The target is the MerR-type helix-turn-helix domain of the putative heat shock protein HspR from Streptomyces coelicolor: VYVISVAAQLSGLHPQTLRQYDRLGLVSPDRTAGRGRRYSARDIELLRQVQQLSQDEGINLAGIKRIIEL

The starting binder is an antibody Fv: VH: EVQLLESGGGLVQPGGSLRLSCAASGFTFSSYSMSWVRQAPGKGLEWVSSISRTSDNTYYADSVKGRFTISRDNSKNTLYLQMNSLRAEDTAVYYCAREPFYDGDGSYEEYVWGQGTTVTVSS VL: QAVLTQPASLSASPGASASLTCTLRSGINVGDYDIYWYQQKPGSPPQYLLRYESDSYKQQGSGVPSRFSGSKDASANAGILLISGLQSEDEADYYCMILLNNRWVFGGGTKLTVL

This is the structural model for those sequences.
Amino acid sequence: VYVISVAAQLSGLHPQTLRQYDRLGLVSPDRTAGRGRRYSARDIELLRQVQQLSQDEGINLAGIKRIIEL
Amino acid sequence: EVQLLESGGGLVQPGGSLRLSCAASGFTFSSYSMSWVRQAPGKGLEWVSSISRTSDNTYYADSVKGRFTISRDNSKNTLYLQMNSLRAEDTAVYYCAREPFYDGDGSYEEYVWGQGTTVTVSS
Amino acid sequence: QAVLTQPASLSASPGASASLTCTLRSGINVGDYDIYWYQQKPGSPPQYLLRYESDSYKQQGSGVPSRFSGSKDASANAGILLISGLQSEDEADYYCMILLNNRWVFGGGTKLTVL
Repeated sequence: VYVISVAAQLSGLHPQTLRQYDRLGLVSPDRTAGRGRRYSARDIELLRQVQQLSQDEGINLAGIKRIIEL
Repeated sequence: EVQLLESGGGLVQPGGSLRLSCAASGFTFSSYSMSWVRQAPGKGLEWVSSISRTSDNTYYADSVKGRFTISRDNSKNTLYLQMNSLRAEDTAVYYCAREPFYDGDGSYEEYVWGQGTTVTVSS
Repeated sequence: QAVLTQPASLSASPGASASLTCTLRSGINVGDYDIYWYQQKPGSPPQYLLRYESDSYKQQGSGVPSRFSGSKDASANAGILLISGLQSEDEADYYCMILLNNRWVFGGGTKLTVL
């Protein structure tokens, strides 16, 4: 598992963007023991997919959420 | 007592270069993302650039992209801004800023500001 | 169209309340963003006041009086900084800020005058 700063690094996103994605239910990491967000390798893969859909295809966040849920 | 002290400002001609430095103390510098924010005389705040804690990610305002380079040296607790191809519209006070601590539980959300260093670009 | 729009000036009386707005551009939903607020007095750097995302996700800056508070007005697509019990030292410029597309963006600022 990875802290948010490392997950942001690995996905090419700003850490504040990762906070937004968690709040929107788009990519929601584990928050075990109240020690902040912990991202799995699967979460990192999702973050990269979200970034590609948002940046490369211009799909809004609500649309991206529906795509990822399928 | 977090402290951020900018230096390296001055008068420079259009097309010239300048390197700003920001000495950080009172916190674990290598744990924080950092920003440069500028303010032209009589104007509002404009974000210029940000850098991740280990320098892996850098971000720039469109107005400075390709001309400015943000960097940091964690062993010296110092943030830098290399400014090339300077223009009159780059005239401003440049602030060093510490971004929130993103790895924590939300307790350190402060954007912390230095005192600023003045850059004047004039013929 | 600016990403964040703030009125250029606002006046209010001592002891009253001031409601400072930060309106997001059409197509950018205020409900999706953390809104950061800063105070700047003449000749000084800005100082962090607070961050507001929701009533359950907000944070007051260290030493910032409780009479400063954040909220959102969804119908106006705006973040709100409320300053109650206005004091003369509250006269300052106030800026909002969000992160959009991995880049920080400031509003144009509001000059608050306490008369």

Heavy- and light-chain residues carry the prefixes H: and L:, and target residues have none. Numbering is sequential along each chain.

The site centres on His14 and Gln16, which both chains touch. The heavy chain also reaches Val3, Ser5, Gln9 and Arg19, while the light chain covers Thr17, Gln20, Arg23 and Leu24. All structures and effects on binding here are computed estimates, plausible perhaps, but never measured. Each trial mutates the parent sequence, meaning the best design so far.

## Trial 1

H:Thr54 hydrogen-bonds to Gln9, L:Asp32 touches Gln20 and Leu24, and L:Asp34 hydrogen-bonds to Gln16. Do H:T54S, L:D32Y and L:D34H do anything to binding at all?

Yes, they slightly weaken predicted binding, and the parent sequence stays. L:Tyr32 still rests against Leu24, but all three positions lose their hydrogen bonds, which may explain the dip.

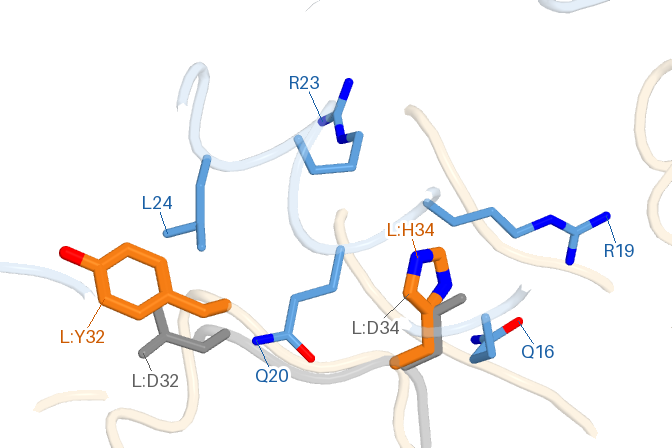
L:D32Y and L:D34H, with old side chains gray, new ones orange, and target Gln16, Arg19, Gln20, Arg23 and Leu24 blue. The close-ups each come from a single predicted structure, whose polar contacts are dashed; only those that persist from model to model count as bonds in the text.

## Trial 2

H:Thr54 bonds to Gln9, and L:Glu53 forms a salt bridge with Arg23. Do H:T54N and L:E53W weaken or strengthen the binder's grip?

They strengthen the modelled grip, and both are carried forward. H:Asn54 only grazes Gln9, while L:Trp53 lies against Arg23 and Leu24. L:Asp34 takes over the salt bridge, and L:Tyr33 reaches Leu61. The broad indole ring probably suits the leucine and the arginine's long side chain, with the charge still paired nearby.

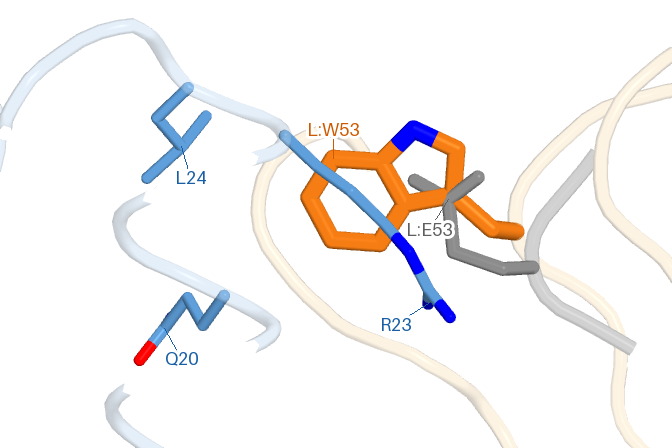
L:E53W beside target Gln20, Arg23 and Leu24.

## Trial 3

Consider H:D56H, L:Y33M and L:W53N. H:Asp56 touches Gln9, L:Tyr33 touches Leu61, and L:Trp53 covers Arg23 and Leu24. Do the mutations raise, lower or preserve binding?

They lower predicted binding sharply and are dropped. H:His56 keeps Gln9, but L:Met33 and L:Asn53 lose the leucines, and the L:Asp34 salt bridge disappears. Removing two aromatic rings from this hydrophobic patch is the likely cost.

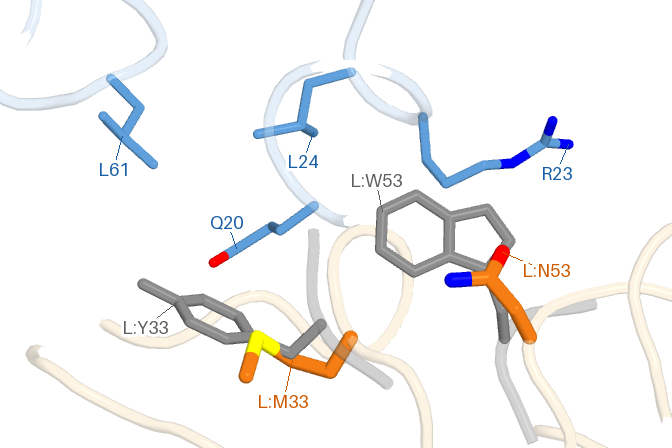
L:W53N and L:Y33M with target Gln20, Arg23, Leu24 and Leu61.

## Trial 4

H:Asn54 grazes Gln9, while L:Asn102 sits against Leu13 and hydrogen-bonds to Thr17 and the His14 backbone. Is it true that H:N54T with L:N102D would impair recognition?

It is: predicted recognition is badly impaired, and neither is kept. The binder cannot be placed reliably, so its new contacts are unknown. Since the starting design accommodates H:Thr54, suspicion falls on L:Asp102, which adds a charge and lacks asparagine's side-chain hydrogen-bond donor.

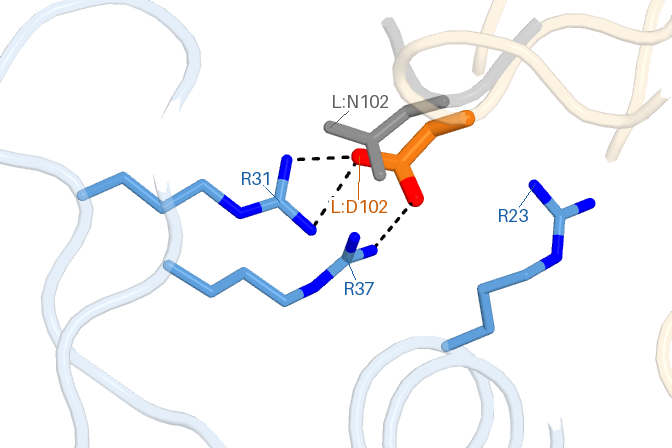
L:N102D, with the parent overlaid on the new pose, near target Arg23, Arg31 and Arg37.

## Trial 5

H:Tyr102 lies across His14, Pro15, Gln16 and Arg19, and H:Asp105 touches Arg35. If the budget covers only variants that improve binding, does H:Y102G with H:D105E qualify?

It doesn't; computed binding goes down. H:Glu105 gains a salt bridge with Arg37, but H:Gly102 makes no lasting contact, and neighbouring H:Asp103 loses Val3 and the Ser5 backbone. Losing the central ring seems to outweigh the gain at the edge.

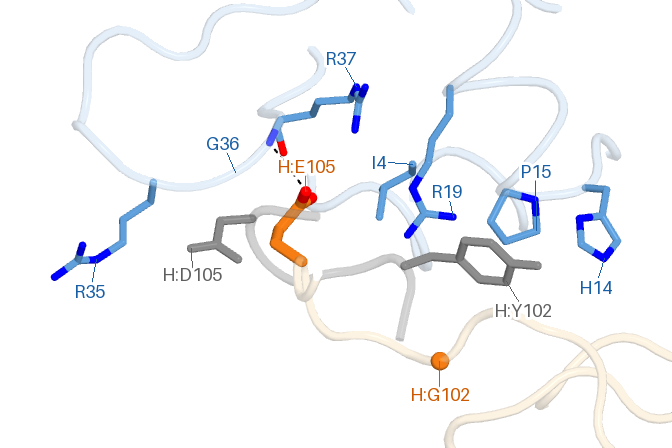
H:D105E and H:Y102G with target His14, Pro15, Arg19, Arg35, Gly36 and Arg37.

## Trial 6

L:Asp32 touches Gln20, Leu24 and Leu61, while L:Asp34 bonds to Gln16 and pairs with Arg23. If L:D32V and L:D34R were made, would you call the result a stronger or weaker binder?

Much weaker, by prediction, so the parent sequence stands. No dependable pose emerges. One plausible cause is that L:Arg34 puts a positive charge beside Arg23, turning attraction into repulsion.

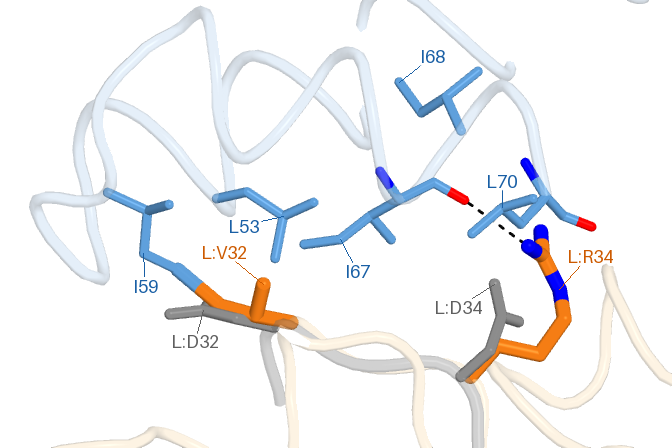
L:D32V and L:D34R, with the parent overlaid on the new pose, near target Leu53, Ile59, Ile67, Ile68 and Leu70.

## Trial 7

H:Tyr102 covers the patch around Pro15, L:Trp53 covers Arg23 and Leu24, and L:Asn101 has no consistent partner. Do H:Y102G, L:W53E and L:N101G affect binding at all?

Yes, they greatly weaken predicted binding and are discarded. In a shifted pose, L:Glu53 pairs with Arg23 and the L:Gly101 backbone bonds to Thr17, but H:Gly102 holds nothing and H:Asp103 loses its bonds to Ser5. The new polar contacts apparently cannot replace two large rings.

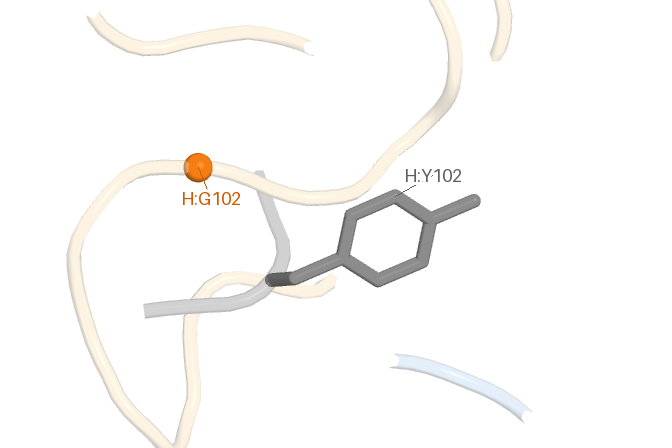
H:Y102G, with the parent overlaid on the new pose and no target residue close enough to draw.

## Trial 8

H:Asn54 grazes Gln9, H:Asp56 rests against it, and L:Asn102 engages Leu13, His14 and Thr17. Would H:N54I, H:D56G and L:N102A weaken or strengthen the grip?

They weaken the expected grip severely, and none is kept. With the pose uncertain, contacts cannot settle why. Alanine's inability to make the side-chain hydrogen bonds of L:Asn102 would fit trial 4, though the heavy-chain mutations may contribute.

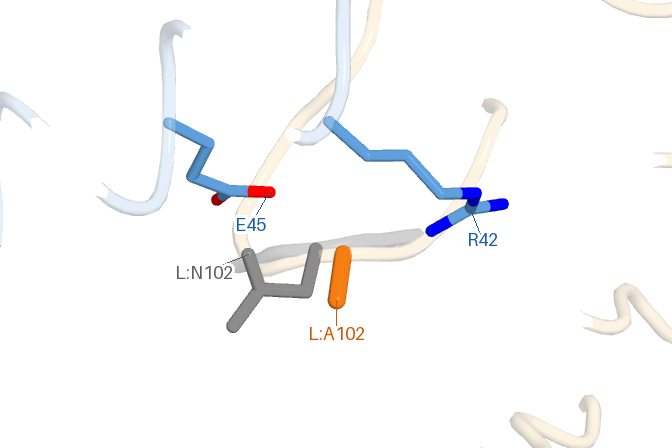
L:N102A, with the parent overlaid on the new pose, near target Arg42 and Glu45.

## Trial 9

Consider H:S52M, H:D105E and H:Y108E. H:Ser52 hardly reaches Gln9, H:Asp105 touches Arg35, and H:Tyr108 has no regular contact. Is binding raised, lowered or preserved?

Predicted binding is raised slightly, and all three join the parent sequence. H:Met52 reaches His14 and Pro15, H:Glu105 hydrogen-bonds to the backbone of Gly34, Arg35 and Gly36, and H:Glu108 finds no partner. Longer side chains at the first two positions may account for the small gain.

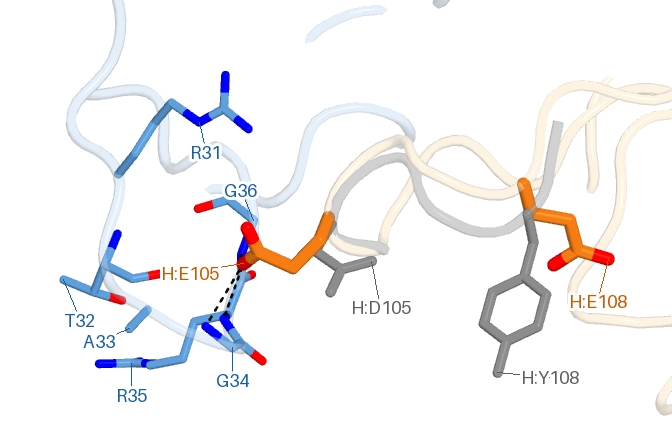
H:D105E and H:Y108E with the target stretch from Arg31 to Gly36.

## Trial 10

H:Tyr59 bonds to the backbone of Leu13 and His14, and L:Leu99 nestles against His14, Gln16 and Thr17. The claim is that H:Y59S with L:L99Y would impair recognition. True?

True, modelled recognition is impaired, and the parent sequence stays. H:Ser59 loses touch with the target. L:Tyr99 keeps His14 and Gln16, but L:Asp34 loses its bond to Gln16. Serine is probably too short, and tyrosine may crowd its neighbours.

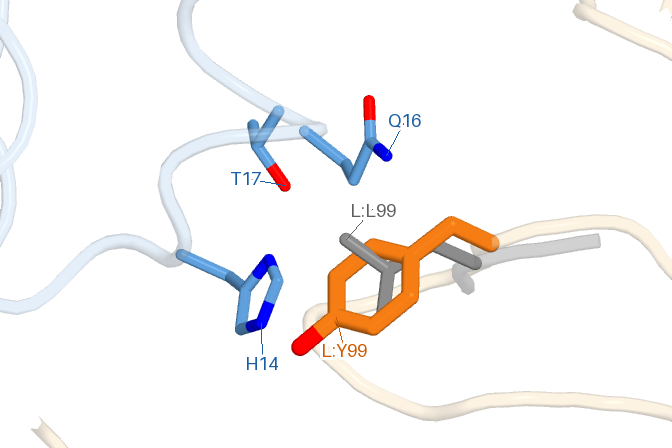
L:L99Y with target His14, Gln16 and Thr17.

## Trial 11

H:Glu105 bonds to the backbone around Arg35, L:Leu99 touches His14, Gln16 and Thr17, and L:Asn101 is unengaged. With room only for variants that improve binding, does the set H:E105S, L:L99I and L:N101M qualify?

It qualifies; predicted binding goes up, and all three are carried forward. H:Ser105 merely brushes Arg35, and L:Ile99 retains His14 and Gln16. L:Met101 settles against Leu13, Gln51 and Ser54, while its backbone bonds to Thr17 and the His14 backbone. That new foothold is the likeliest source of the gain, although it is not tested alone.

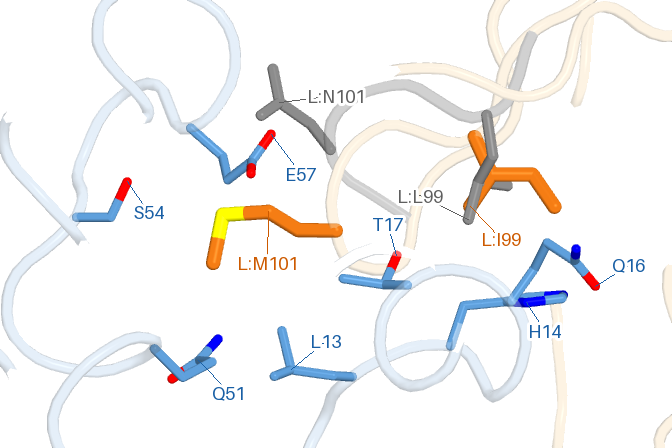
L:N101M and L:L99I with target Leu13, His14, Gln16, Thr17, Gln51 and Ser54.

## Trial 12

H:Arg53 hydrogen-bonds to Ser5, H:Asn54 grazes Gln9, and L:Asp32 touches Gln20, Leu24 and Leu61. Would H:R53H, H:N54Y and L:D32M give a stronger or weaker binder?

A weaker one, as computed, so they are dropped. H:His53 loses the Ser5 bond, yet H:Tyr54 meets Ser5 and Val6, and L:Met32 adds Ala62. Elsewhere, H:Met52 trades Ala8 and Gln9 for Pro15. These mixed changes do not clearly explain the decline.

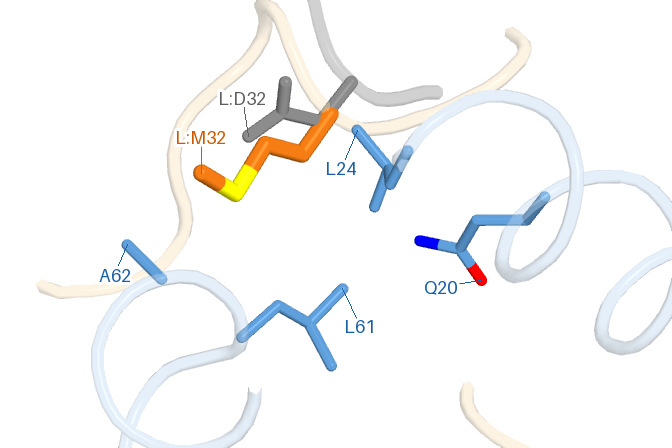
L:D32M with target Gln20, Leu24, Leu61 and Ala62.

## Trial 13

H:Arg53 bonds to Ser5, H:Glu109 forms a salt bridge with Arg19, and L:Tyr57 leans on Arg23. Do H:R53H, H:E109Y and L:Y57Q do anything to binding?

Not really; the prediction is about neutral, and the parent sequence stays. H:His53 keeps the Ser5 bond this time, and L:Gln57 still meets Arg23. H:Tyr109 lies against Gln16 and Arg19 and hydrogen-bonds to Arg23, perhaps offsetting the lost salt bridge.

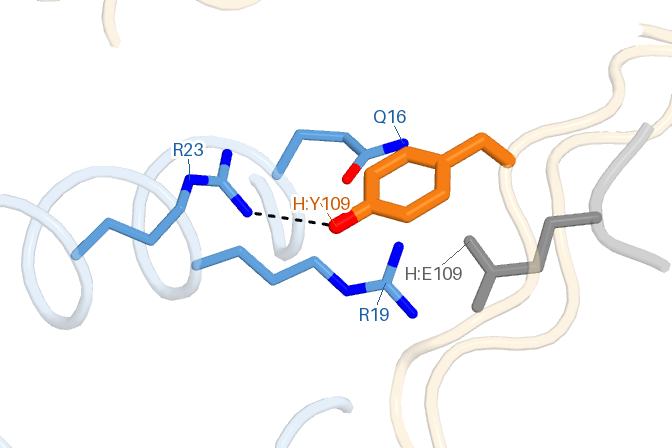
H:E109Y with target Gln16, Arg19 and Arg23.

## Trial 14

H:Asp103 touches Val3 and bonds to the side chain and backbone of Ser5. L:Trp53 covers Gln20, Arg23 and Leu24, and L:Trp104 skims His14. Do H:D103S, L:W53F and L:W104S loosen or tighten the grip?

They loosen the predicted grip and are not kept. H:Ser103 loses the Ser5 bonds, L:Phe53 holds only Arg23, and L:Ser104 has no lasting contact. The H:Glu109 salt bridge also goes. The smaller side chains presumably fall short of their former partners.

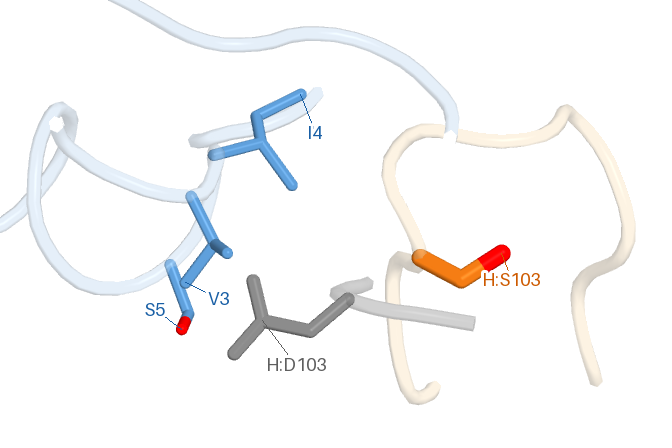
H:D103S with target Val3, Ile4 and Ser5.

## Trial 15

Consider H:Y102H, L:W53D and L:N102A. H:Tyr102 touches His14, Pro15 and Arg19, L:Trp53 covers Gln20, Arg23 and Leu24, and L:Asn102 now engages Gly12 and Leu13. Does binding rise, fall or hold?

Predicted binding falls steeply, and the parent sequence stands. There is no trustworthy pose to inspect. All three positions also change in earlier unfavorable trials, so any or all could be responsible.

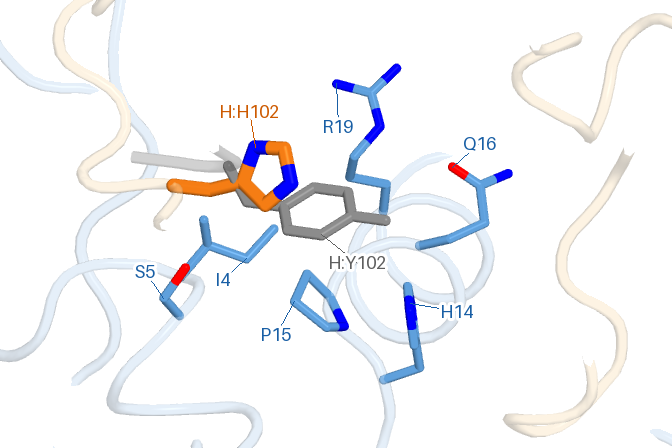
H:Y102H with target Ile4, Ser5, His14, Pro15, Gln16 and Arg19.

## The resulting design

The best design comes from trial 11: VH: EVQLLESGGGLVQPGGSLRLSCAASGFTFSSYSMSWVRQAPGKGLEWVSSIMRNSDNTYYADSVKGRFTISRDNSKNTLYLQMNSLRAEDTAVYYCAREPFYDGSGSEEEYVWGQGTTVTVSS VL: QAVLTQPASLSASPGASASLTCTLRSGINVGDYDIYWYQQKPGSPPQYLLRYWSDSYKQQGSGVPSRFSGSKDASANAGILLISGLQSEDEADYYCMIILMNRWVFGGGTKLTVL

It carries H:S52M, H:T54N, H:D105S, H:Y108E, L:E53W, L:L99I and L:N101M. It is predicted to bind far better than the starting design, with moderate confidence in the modelled interface.

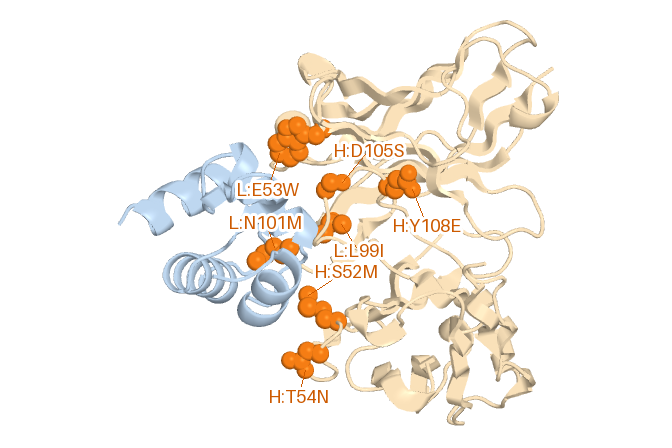
The final complex, with the target pale blue, the binder pale orange and side chains that differ from the start as orange spheres.

## What this target wants

Because the mutations come in groups, preferences at single positions are inferences. Around Leu13, His14 and Pro15, the predictions favor tyrosine at H:102 and H:59, an aliphatic side chain at L:99, methionine at L:101 and asparagine at L:102. Over Leu24 and Leu61, they favor large aromatics, namely L:Trp53 and L:Tyr33. They also favor aspartate at H:103 to hold Ser5 and at L:34 to pair with Arg23. H:109 and L:57 appear more tolerant, and contacts from H:105 seem dispensable.

The predictions disfavor variants that shrink H:Tyr102 or L:Trp53, put arginine at L:34 beside Arg23, or remove the amide of L:Asn102. They lean toward keeping these anchors while adding hydrophobic contact from underused positions such as L:101 and H:52.